The starting design is a 63-residue minibinder with three helices, modelled against a DNA-binding transcriptional regulator of the MarR family. Its first two helices supply most of the interface, with further contacts from a loop and the third helix.

Target sequence: MSSTNTYEVAASLRSTVTRLIRQLRKQNISSDFSNAELLTMGLLDQHGKLLPSELAEMERISAQAISQIVNRLAEAGCVDRVADETDRRKLVISLTETGTQHLIETRRIKEEWLVKAMDHLFSPEELVLIEAFLPLLQRLAEYNG

Starting design: PPHFDIPDPWVRQVAGEYYDMLREAKAEGASEQELEDIRNFFSQLLDDDEWERVARQVERAAQ

Modelled complex:
Amino acid sequence: MSSTNTYEVAASLRSTVTRLIRQLRKQNISSDFSNAELLTMGLLDQHGKLLPSELAEMERISAQAISQIVNRLAEAGCVDRVADETDRRKLVISLTETGTQHLIETRRIKEEWLVKAMDHLFSPEELVLIEAFLPLLQRLAEYNG
Amino acid sequence: PPHFDIPDPWVRQVAGEYYDMLREAKAEGASEQELEDIRNFFSQLLDDDEWERVARQVERAAQ
Repeated sequence: MSSTNTYEVAASLRSTVTRLIRQLRKQNISSDFSNAELLTMGLLDQHGKLLPSELAEMERISAQAISQIVNRLAEAGCVDRVADETDRRKLVISLTETGTQHLIETRRIKEEWLVKAMDHLFSPEELVLIEAFLPLLQRLAEYNG
Repeated sequence: PPHFDIPDPWVRQVAGEYYDMLREAKAEGASEQELEDIRNFFSQLLDDDEWERVARQVERAAQ
């Protein structure tokens, strides 16, 4: 590129990250869980305990759809309904140890694919560049502008 | 869900998931907005070409 501008870099970054995320998702073909179920478990792992209404808002689907996802996860032993500490009439959804272990395994599969791809594609010097880049990407991911 | 004519197994799994959620929501009287929210949820998982193939087959099957 004869000159650098922020718009071109941003467009390339968005496109490349989008394609990489799709590649990672495709590595999970044999999962016992639907994509919606995995998303719900991921949100519970990130946020801890959540009301069904909070899950519905975060996932941008109906409370009825969330209830069905939660029922399937509960039947699989991956979530519990637990009384809310401040209002015991409300039940929050939380991830069980079984659910956590399933998420760890799903992440391990994706990371193993990444390690194999990086070992095949990159020189040691390029791996150093990737490592130096990661904190910059993390700052973007945490930006609340 | 029905068998969909989609070569990629992961994309075919997504199609089945979309079909199941769409049928369940329709059976429970979901609004047009709720059906659109489901559609948007699944479309974000796929490339444009993958999504067009999935949406056409699933939405026809779930009429």

On helix 1, binder Trp10 rests against target Arg25, Lys26 and Ile29, while binder Glu17, Met21, Glu24 and Glu28 meet target residues including Asn35, Gln64, Gln68 and Ile69. On helix 2, binder Glu34 touches target Ser62, binder Phe41 sits among target Ala36, Leu39 and Ile61, and binder Leu45 meets target Asn35. Binder Asp47 and Glu50 form salt bridges with target Arg22 and Lys26, respectively.

All structures and outcomes here are computed predictions, untested by experiment. Each candidate makes one or more swaps in the incumbent, the best binder design so far, and is compared with it.

The first candidate carries p.Glu28Leu on helix 1, where the glutamate lies against target Gln64 and hydrogen-bonds to it and to Gln68. It is a better predicted binder and becomes the incumbent. Leu28 stays against Gln64 without the hydrogen bonds, and binder Glu24 loses its contact with Gln68. Nonpolar contact with the glutamine's carbon chain may be worth more here than hydrogen bonds that water can also supply.

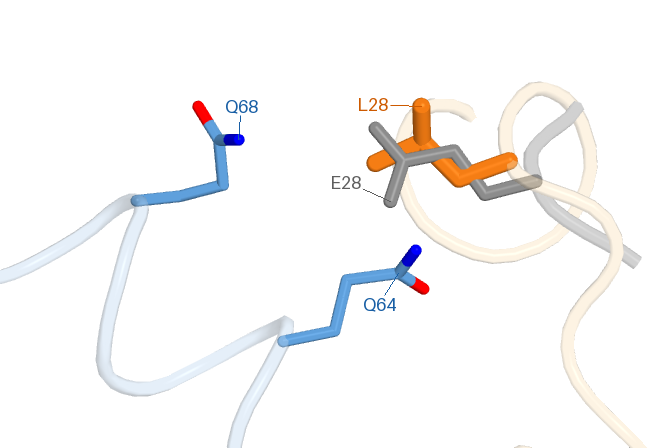
The p.Glu28Leu swap, with the old side chain gray, the new one orange, and target Gln64 and Gln68 blue. These views use one predicted model apiece and draw its polar contacts as dashes; the discussion ignores those that don't recur across predictions.

Next, p.Trp10Tyr replaces the helix 1 indole that rests on target Arg25, Lys26 and Ile29. The candidate is inferior by the score and is set aside. Tyr10 touches the same residues, and binder Gln44 gains a backbone hydrogen bond to Arg25, so the contacts do not explain the decline.

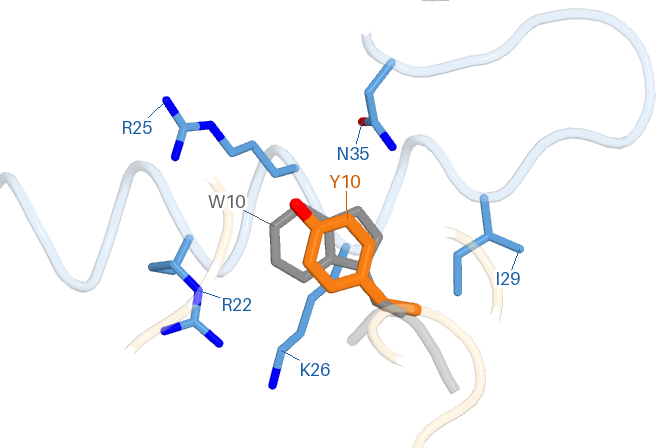
The p.Trp10Tyr swap beside target Arg22, Arg25, Lys26, Ile29 and Asn35.

On helix 3, p.Glu50Asp shortens an acid that, in the incumbent, forms a salt bridge with target Arg22. The swap is predicted to be damaging and is dropped. Asp50 has no lasting contact with the target, and binder Glu24 trades a salt bridge with target Arg72 for contact with Gln68. The charge is unchanged, so the likely problem is reach.

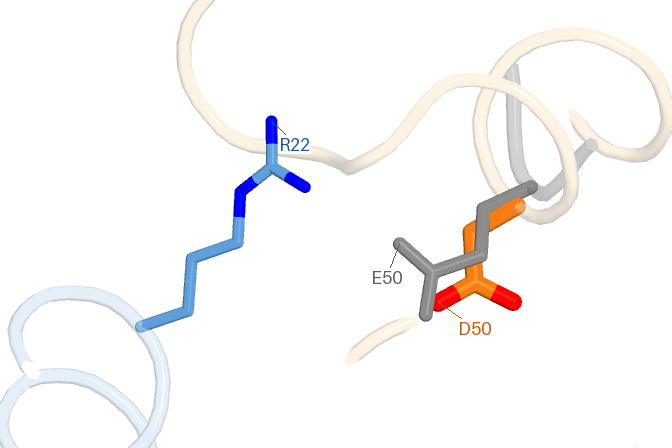
The p.Glu50Asp swap with target Arg22.

One candidate combines p.Glu24Arg and p.Leu45Phe. The helix 1 glutamate pairs with target Arg72, and the helix 2 leucine touches target Asn35. The combination is superior by the score, and both swaps are carried forward. Arg24 lies against target Gln68 and hydrogen-bonds to it, while Phe45 reaches target Arg25 as well as Asn35. Binder Met21 and Phe41 pick up target Ala65 and Glu59, respectively, binder Gln44 gains a backbone hydrogen bond to Arg25, and binder Pro9 leaves target Ile29. The larger ring may fill the interface better, but neither swap can be credited alone.

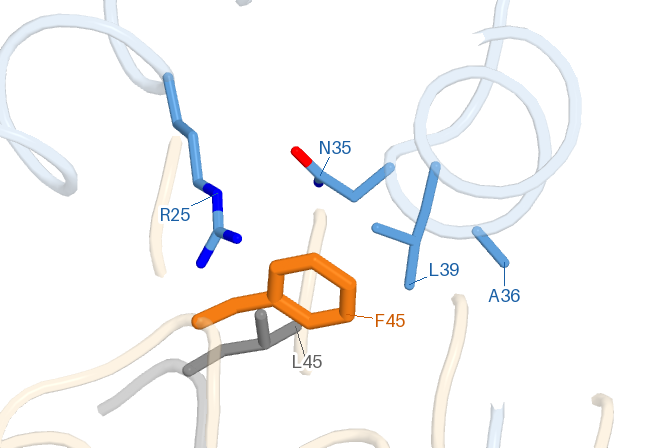
The p.Leu45Phe swap among target Arg25, Asn35, Ala36 and Leu39.

The pair p.Gln44Asn and p.Phe45Ile alters neighbours on helix 2: the glutamine with its backbone hydrogen bond to target Arg25, and the ring lying against Arg25 and Asn35. This is a much poorer predicted binder, and the incumbent stands. Asn44 holds no stable contact, Ile45 only grazes target Arg22 and Arg25, and binder Arg24 loses its hydrogen bond to target Gln68. Losing the broad ring is a plausible cause, though the swaps are not separated.

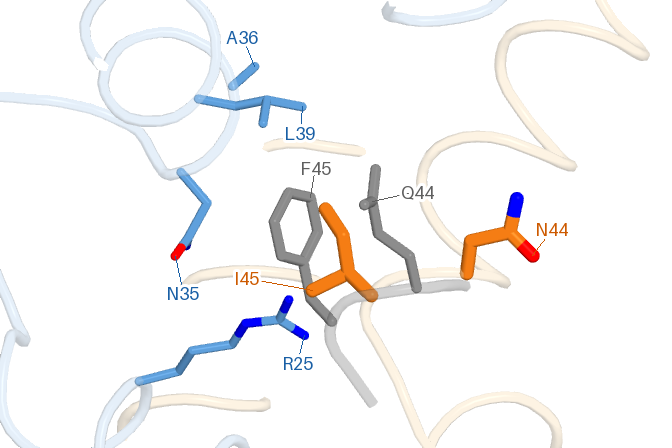
The p.Gln44Asn and p.Phe45Ile swaps with target Arg25, Asn35, Ala36 and Leu39.

With p.Phe45Tyr, the ring against target Arg25 and Asn35 acquires a hydroxyl. The swap is predicted to be highly damaging, so phenylalanine stays. Tyr45 keeps those contacts and adds a hydrogen bond to the Asn35 backbone, which leaves the loss unexplained. Possibly that bond fails to repay the cost of stripping water from the hydroxyl.

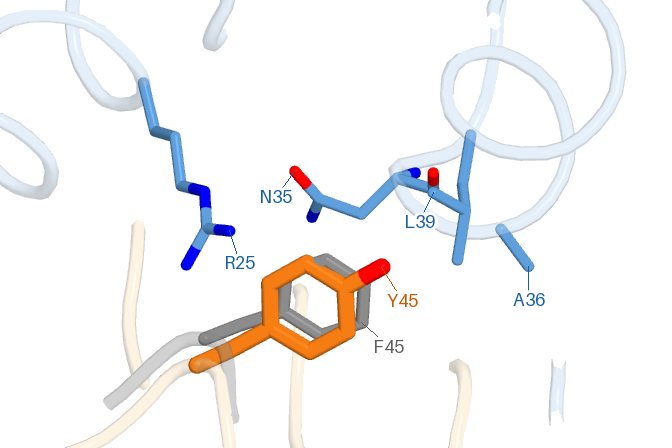
The p.Phe45Tyr swap near target Arg25, Asn35, Ala36 and Leu39.

Another candidate joins p.Trp10Tyr with p.Gln44Lys. The tryptophan now touches target Arg22, Arg25, Lys26 and Ile29, and the glutamine makes its backbone hydrogen bond to Arg25. The pair is predicted to be tolerated, with about the same result as the incumbent, which remains. Both positions keep their contacts, as is reasonable for a ring exchanged for a ring and a bond made through the backbone. Binder Arg24 also comes close to the like charge of target Arg72.

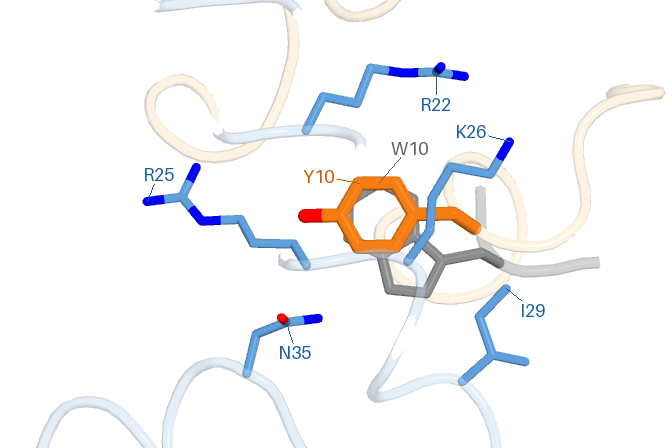
The p.Trp10Tyr swap with target Arg22, Arg25, Lys26, Ile29 and Asn35.

On helix 2, p.Asp37Phe replaces an acid that only brushes target Arg60 and Ile61. The candidate is far inferior by the score and is not kept. Phe37 engages those residues no more closely, binder Glu17 loses its packing against target Asn35, and binder Pro9 regains target Ile29. The swap probably exposes a hydrophobic ring while removing a useful negative charge near Arg60.

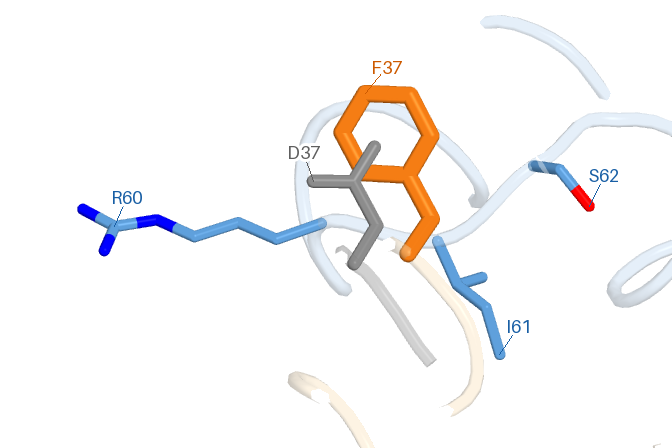
The p.Asp37Phe swap beside target Arg60, Ile61 and Ser62.

The swap p.Glu17Tyr changes a helix 1 glutamate that sits against target Ser34 and Asn35 and hydrogen-bonds to both the side chain and backbone of Asn35. The result is a much poorer predicted binder and is discarded. No reliable bound arrangement emerges, so new contacts cannot be described. A bulky phenol is probably unable to reproduce the carboxylate's hydrogen bonds.

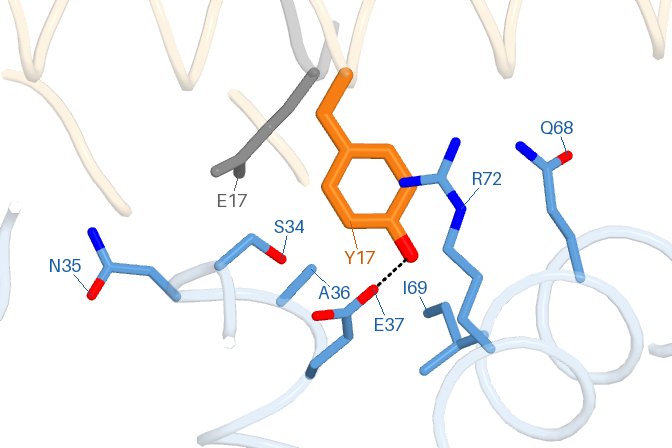
The p.Glu17Tyr swap with target Ser34, Asn35, Ala36, Glu37, Gln68, Ile69 and Arg72.

At the same position, p.Glu17Gly removes the side chain that meets target Ser34 and Asn35. This is predicted to be damaging, though less so than tyrosine, and glutamate stays. Gly17 makes no persistent contact, and binder Arg24 loses its hydrogen bond to target Gln68. Binder Trp10 gains a hydrogen bond to the target Arg25 backbone, and binder Phe41 and Phe45 reach target Ile69 and Ala36, respectively, perhaps compensating in part.

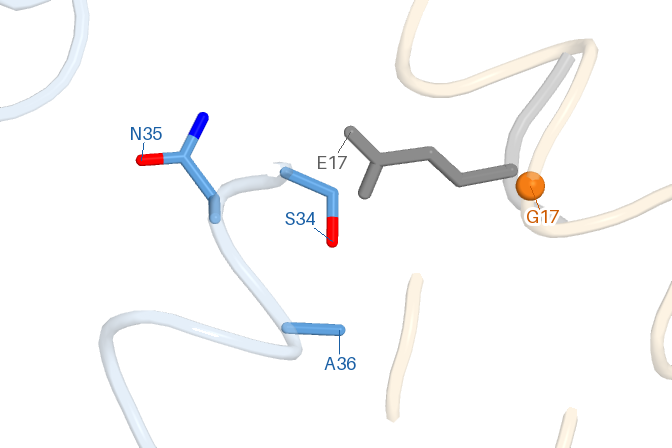
The p.Glu17Gly swap near target Ser34, Asn35 and Ala36.

With p.Phe45Asn, a small amide takes the place of the ring against target Arg25 and Asn35. The candidate is far inferior by the score and is rejected. It cannot be placed on the target with confidence, which suggests that the interface depends on a sizeable nonpolar group here.

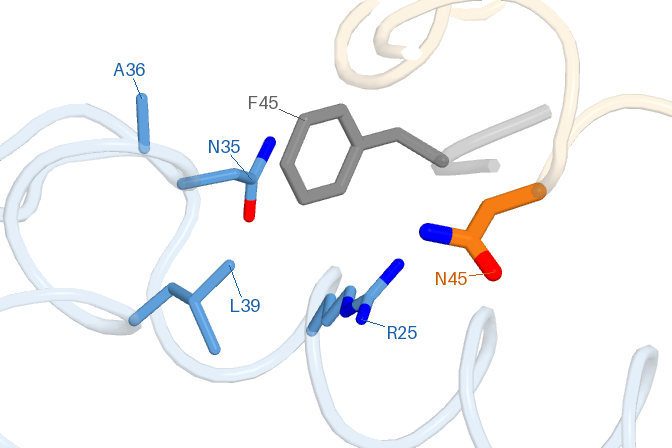
The p.Phe45Asn swap among target Arg25, Asn35, Ala36 and Leu39.

The swap p.Trp10Tyr is now made alone in the present incumbent, whose indole touches target Arg22, Arg25, Lys26 and Ile29. It is predicted to be advantageous and is carried forward. Tyr10 has the same partners, so the contacts offer no explanation. The same swap is unfavorable before binder Arg24 and Phe45 arrive, so its effect appears to depend on the background. Comparison with the paired candidate also suggests that binder Lys44 offsets the gain.

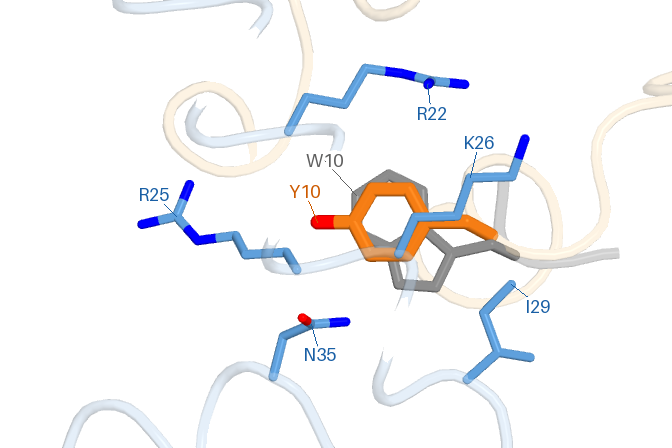
The p.Trp10Tyr swap against target Arg22, Arg25, Lys26, Ile29 and Asn35.

On helix 2, p.Phe41Arg replaces the ring seated among target Ala36, Leu39, Glu59 and Ile61. This is a far poorer predicted binder, and the incumbent holds. The modelled complex is too uncertain to assign contacts. Despite Glu59, the patch is mostly hydrophobic and probably accommodates a charged guanidinium badly.

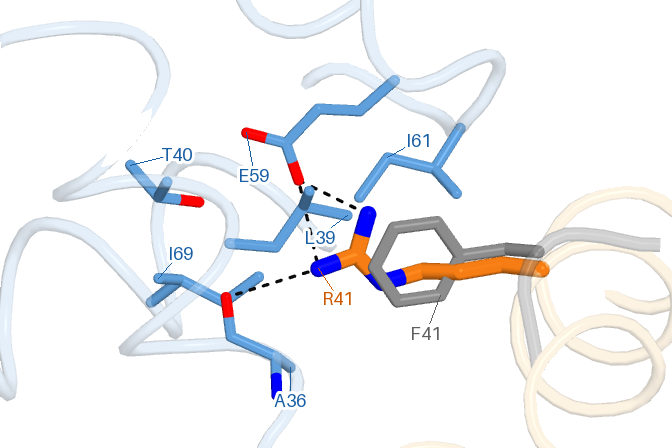
The p.Phe41Arg swap with target Ala36, Leu39, Thr40, Glu59, Ile61 and Ile69.

The next candidate makes p.Tyr10Thr and p.Glu17Asn together. The tyrosine lies across target Arg22, Arg25, Lys26 and Ile29, and the glutamate engages target Ser34 and Asn35. The pair is predicted to be severely damaging, and neither is kept. Thr10 only skims Arg22, Lys26 and Ile29, and Asn17 scarcely reaches Ser34. Binder Glu34 leaves target Ser62, although binder Phe41 adds target Ile69 and binder Phe45 adds target Ala36 and Leu39. Both replacements seem too short, but their shares of the loss are unknown.

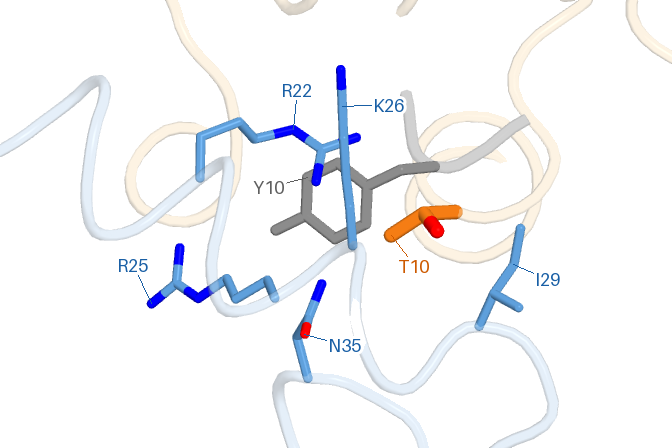
The p.Tyr10Thr swap beside target Arg22, Arg25, Lys26, Ile29 and Asn35.

With p.Tyr10His, an imidazole replaces the phenol on target Arg22, Arg25, Lys26 and Ile29. The candidate is about level by the score, and tyrosine remains. His10 keeps all but Arg22, and binder Glu17 gains a hydrogen bond to the backbone of target Ala36. A smaller aromatic ring apparently covers enough of this surface.

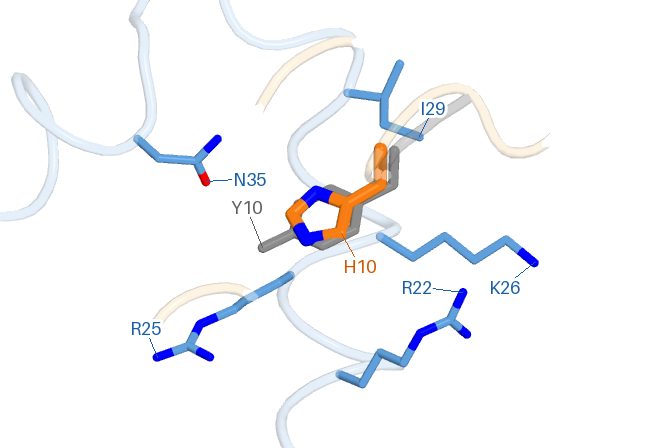
The p.Tyr10His swap near target Arg22, Arg25, Lys26, Ile29 and Asn35.

The swap p.Asp37Val returns to the acid in glancing contact with target Arg60 and Ile61. It gives a much poorer predicted binder and is dropped. Val37 does settle against Ile61, but binder Glu34 loses target Ser62. As with phenylalanine, removing the negative charge near Arg60 may cost more than a nonpolar group returns.

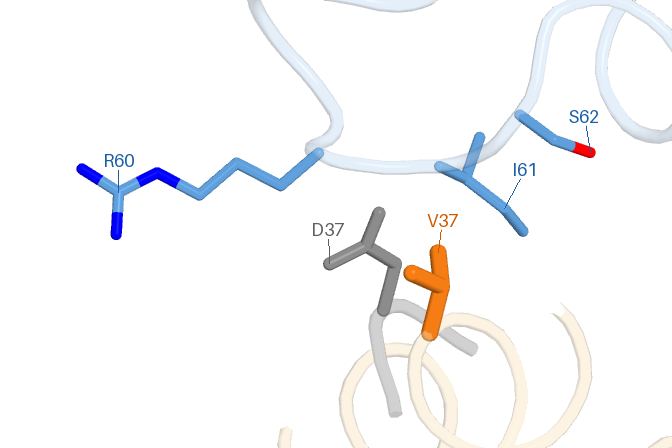
The p.Asp37Val swap with target Arg60, Ile61 and Ser62.

In the loop after helix 2, p.Asp47Phe replaces an aspartate that now only grazes target Thr18, Arg19 and Arg22. The candidate is superior by the score and becomes the incumbent. Phe47 lies firmly against these residues, binder Met21 gains a backbone hydrogen bond to target Gln68, and binder Asp8 loses a salt bridge with target Lys26. The ring probably benefits from the long, flat-ended arginine side chains on this target helix.

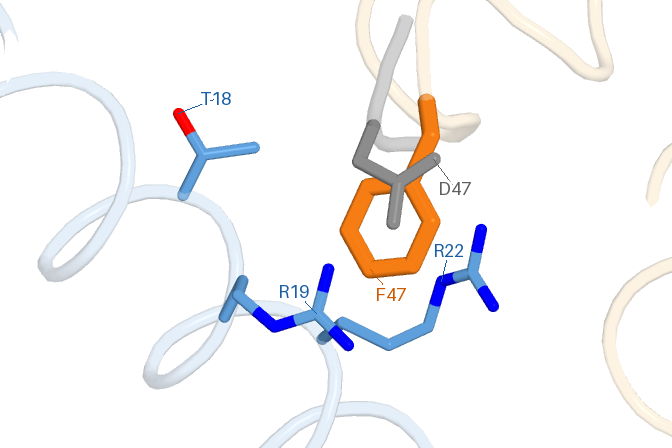
The p.Asp47Phe swap beside target Thr18, Arg19 and Arg22.

On helix 3, p.Glu50Leu exchanges the glutamate paired with target Arg22 for a nonpolar residue. The swap is predicted to be strongly damaging and is not adopted. Leu50 finds no consistent partner, binder Met21 loses its backbone hydrogen bond to target Gln68, and binder Asp8 pairs again with target Lys26. Together with the aspartate result, this suggests that both charge and length matter.

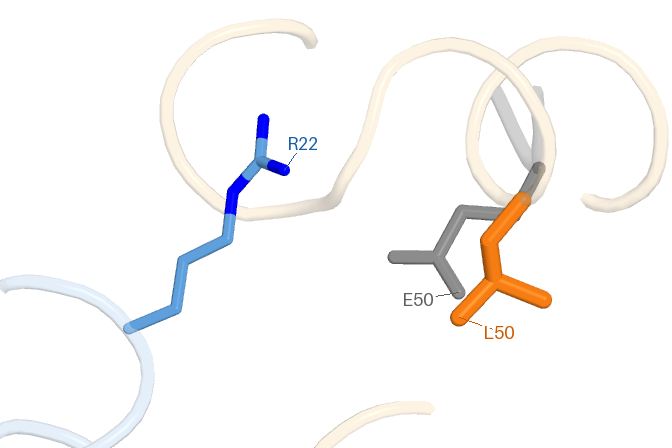
The p.Glu50Leu swap with target Arg22.

With p.Glu17Ile, a branched hydrocarbon replaces the acid that touches target Ser34 and hydrogen-bonds to Asn35. The candidate is far inferior by the score, leaving the incumbent in place. Ile17 merely brushes Ser34, and binder Tyr10 loses target Ile29. Binder Met21 trades its backbone hydrogen bond to target Gln68 for packing, and binder Ile38 meets target Ala65. Loss of the hydrogen bonds to Asn35 is again the likely cause.

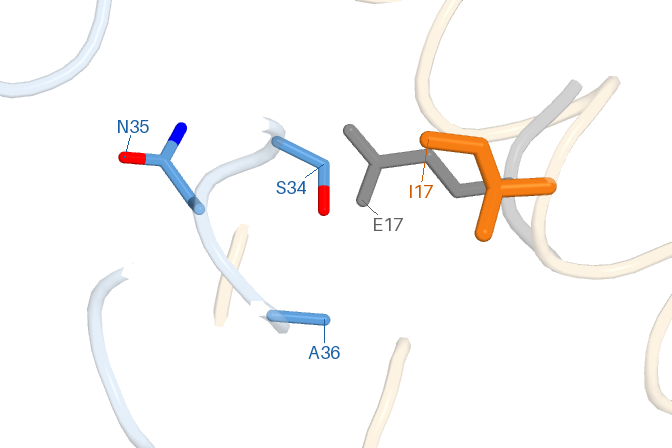
The p.Glu17Ile swap near target Ser34, Asn35 and Ala36.

The highest-ranked design carries p.Trp10Tyr, p.Glu24Arg, p.Glu28Leu, p.Leu45Phe and p.Asp47Phe. It is a far better predicted binder than the start, and its interface is modelled with confidence.

Final design: PPHFDIPDPYVRQVAGEYYDMLRRAKALGASEQELEDIRNFFSQFLFDDEWERVARQVERAAQ

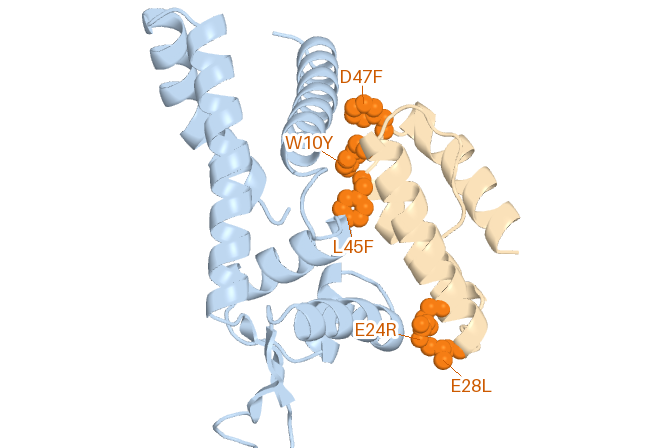
The whole final complex, with the target pale blue, the binder pale orange and the side chains that differ from the start as orange spheres.

Against this target, the predictions favor aromatic rings supported by well-placed acids. Binder Phe41 covers the largely hydrophobic patch of target Ala36, Leu39 and Ile61, binder Phe45 lies against target Arg25 and Asn35, and binder Phe47 rests on target Thr18, Arg19 and Arg22. Binder position 10 suits a ring across target Arg25, Lys26 and Ile29, with tyrosine and histidine about equal, although the preference for tyrosine over tryptophan depends on the background. Leucine is favored over glutamate at binder position 28, beside target Gln64. Binder Arg24 sits against target Gln68, but its benefit is never isolated.

The acids to keep are binder Glu17, which hydrogen-bonds to target Asn35, binder Glu50, which is long enough to pair with target Arg22, and binder Asp37, which seems to matter despite its slight contact with target Arg60. The predictions argue against making any of these nonpolar or shortening the glutamates. They also disfavor tyrosine at binder position 17, arginine at 41, and a polar group at 45, even one as small as tyrosine's hydroxyl.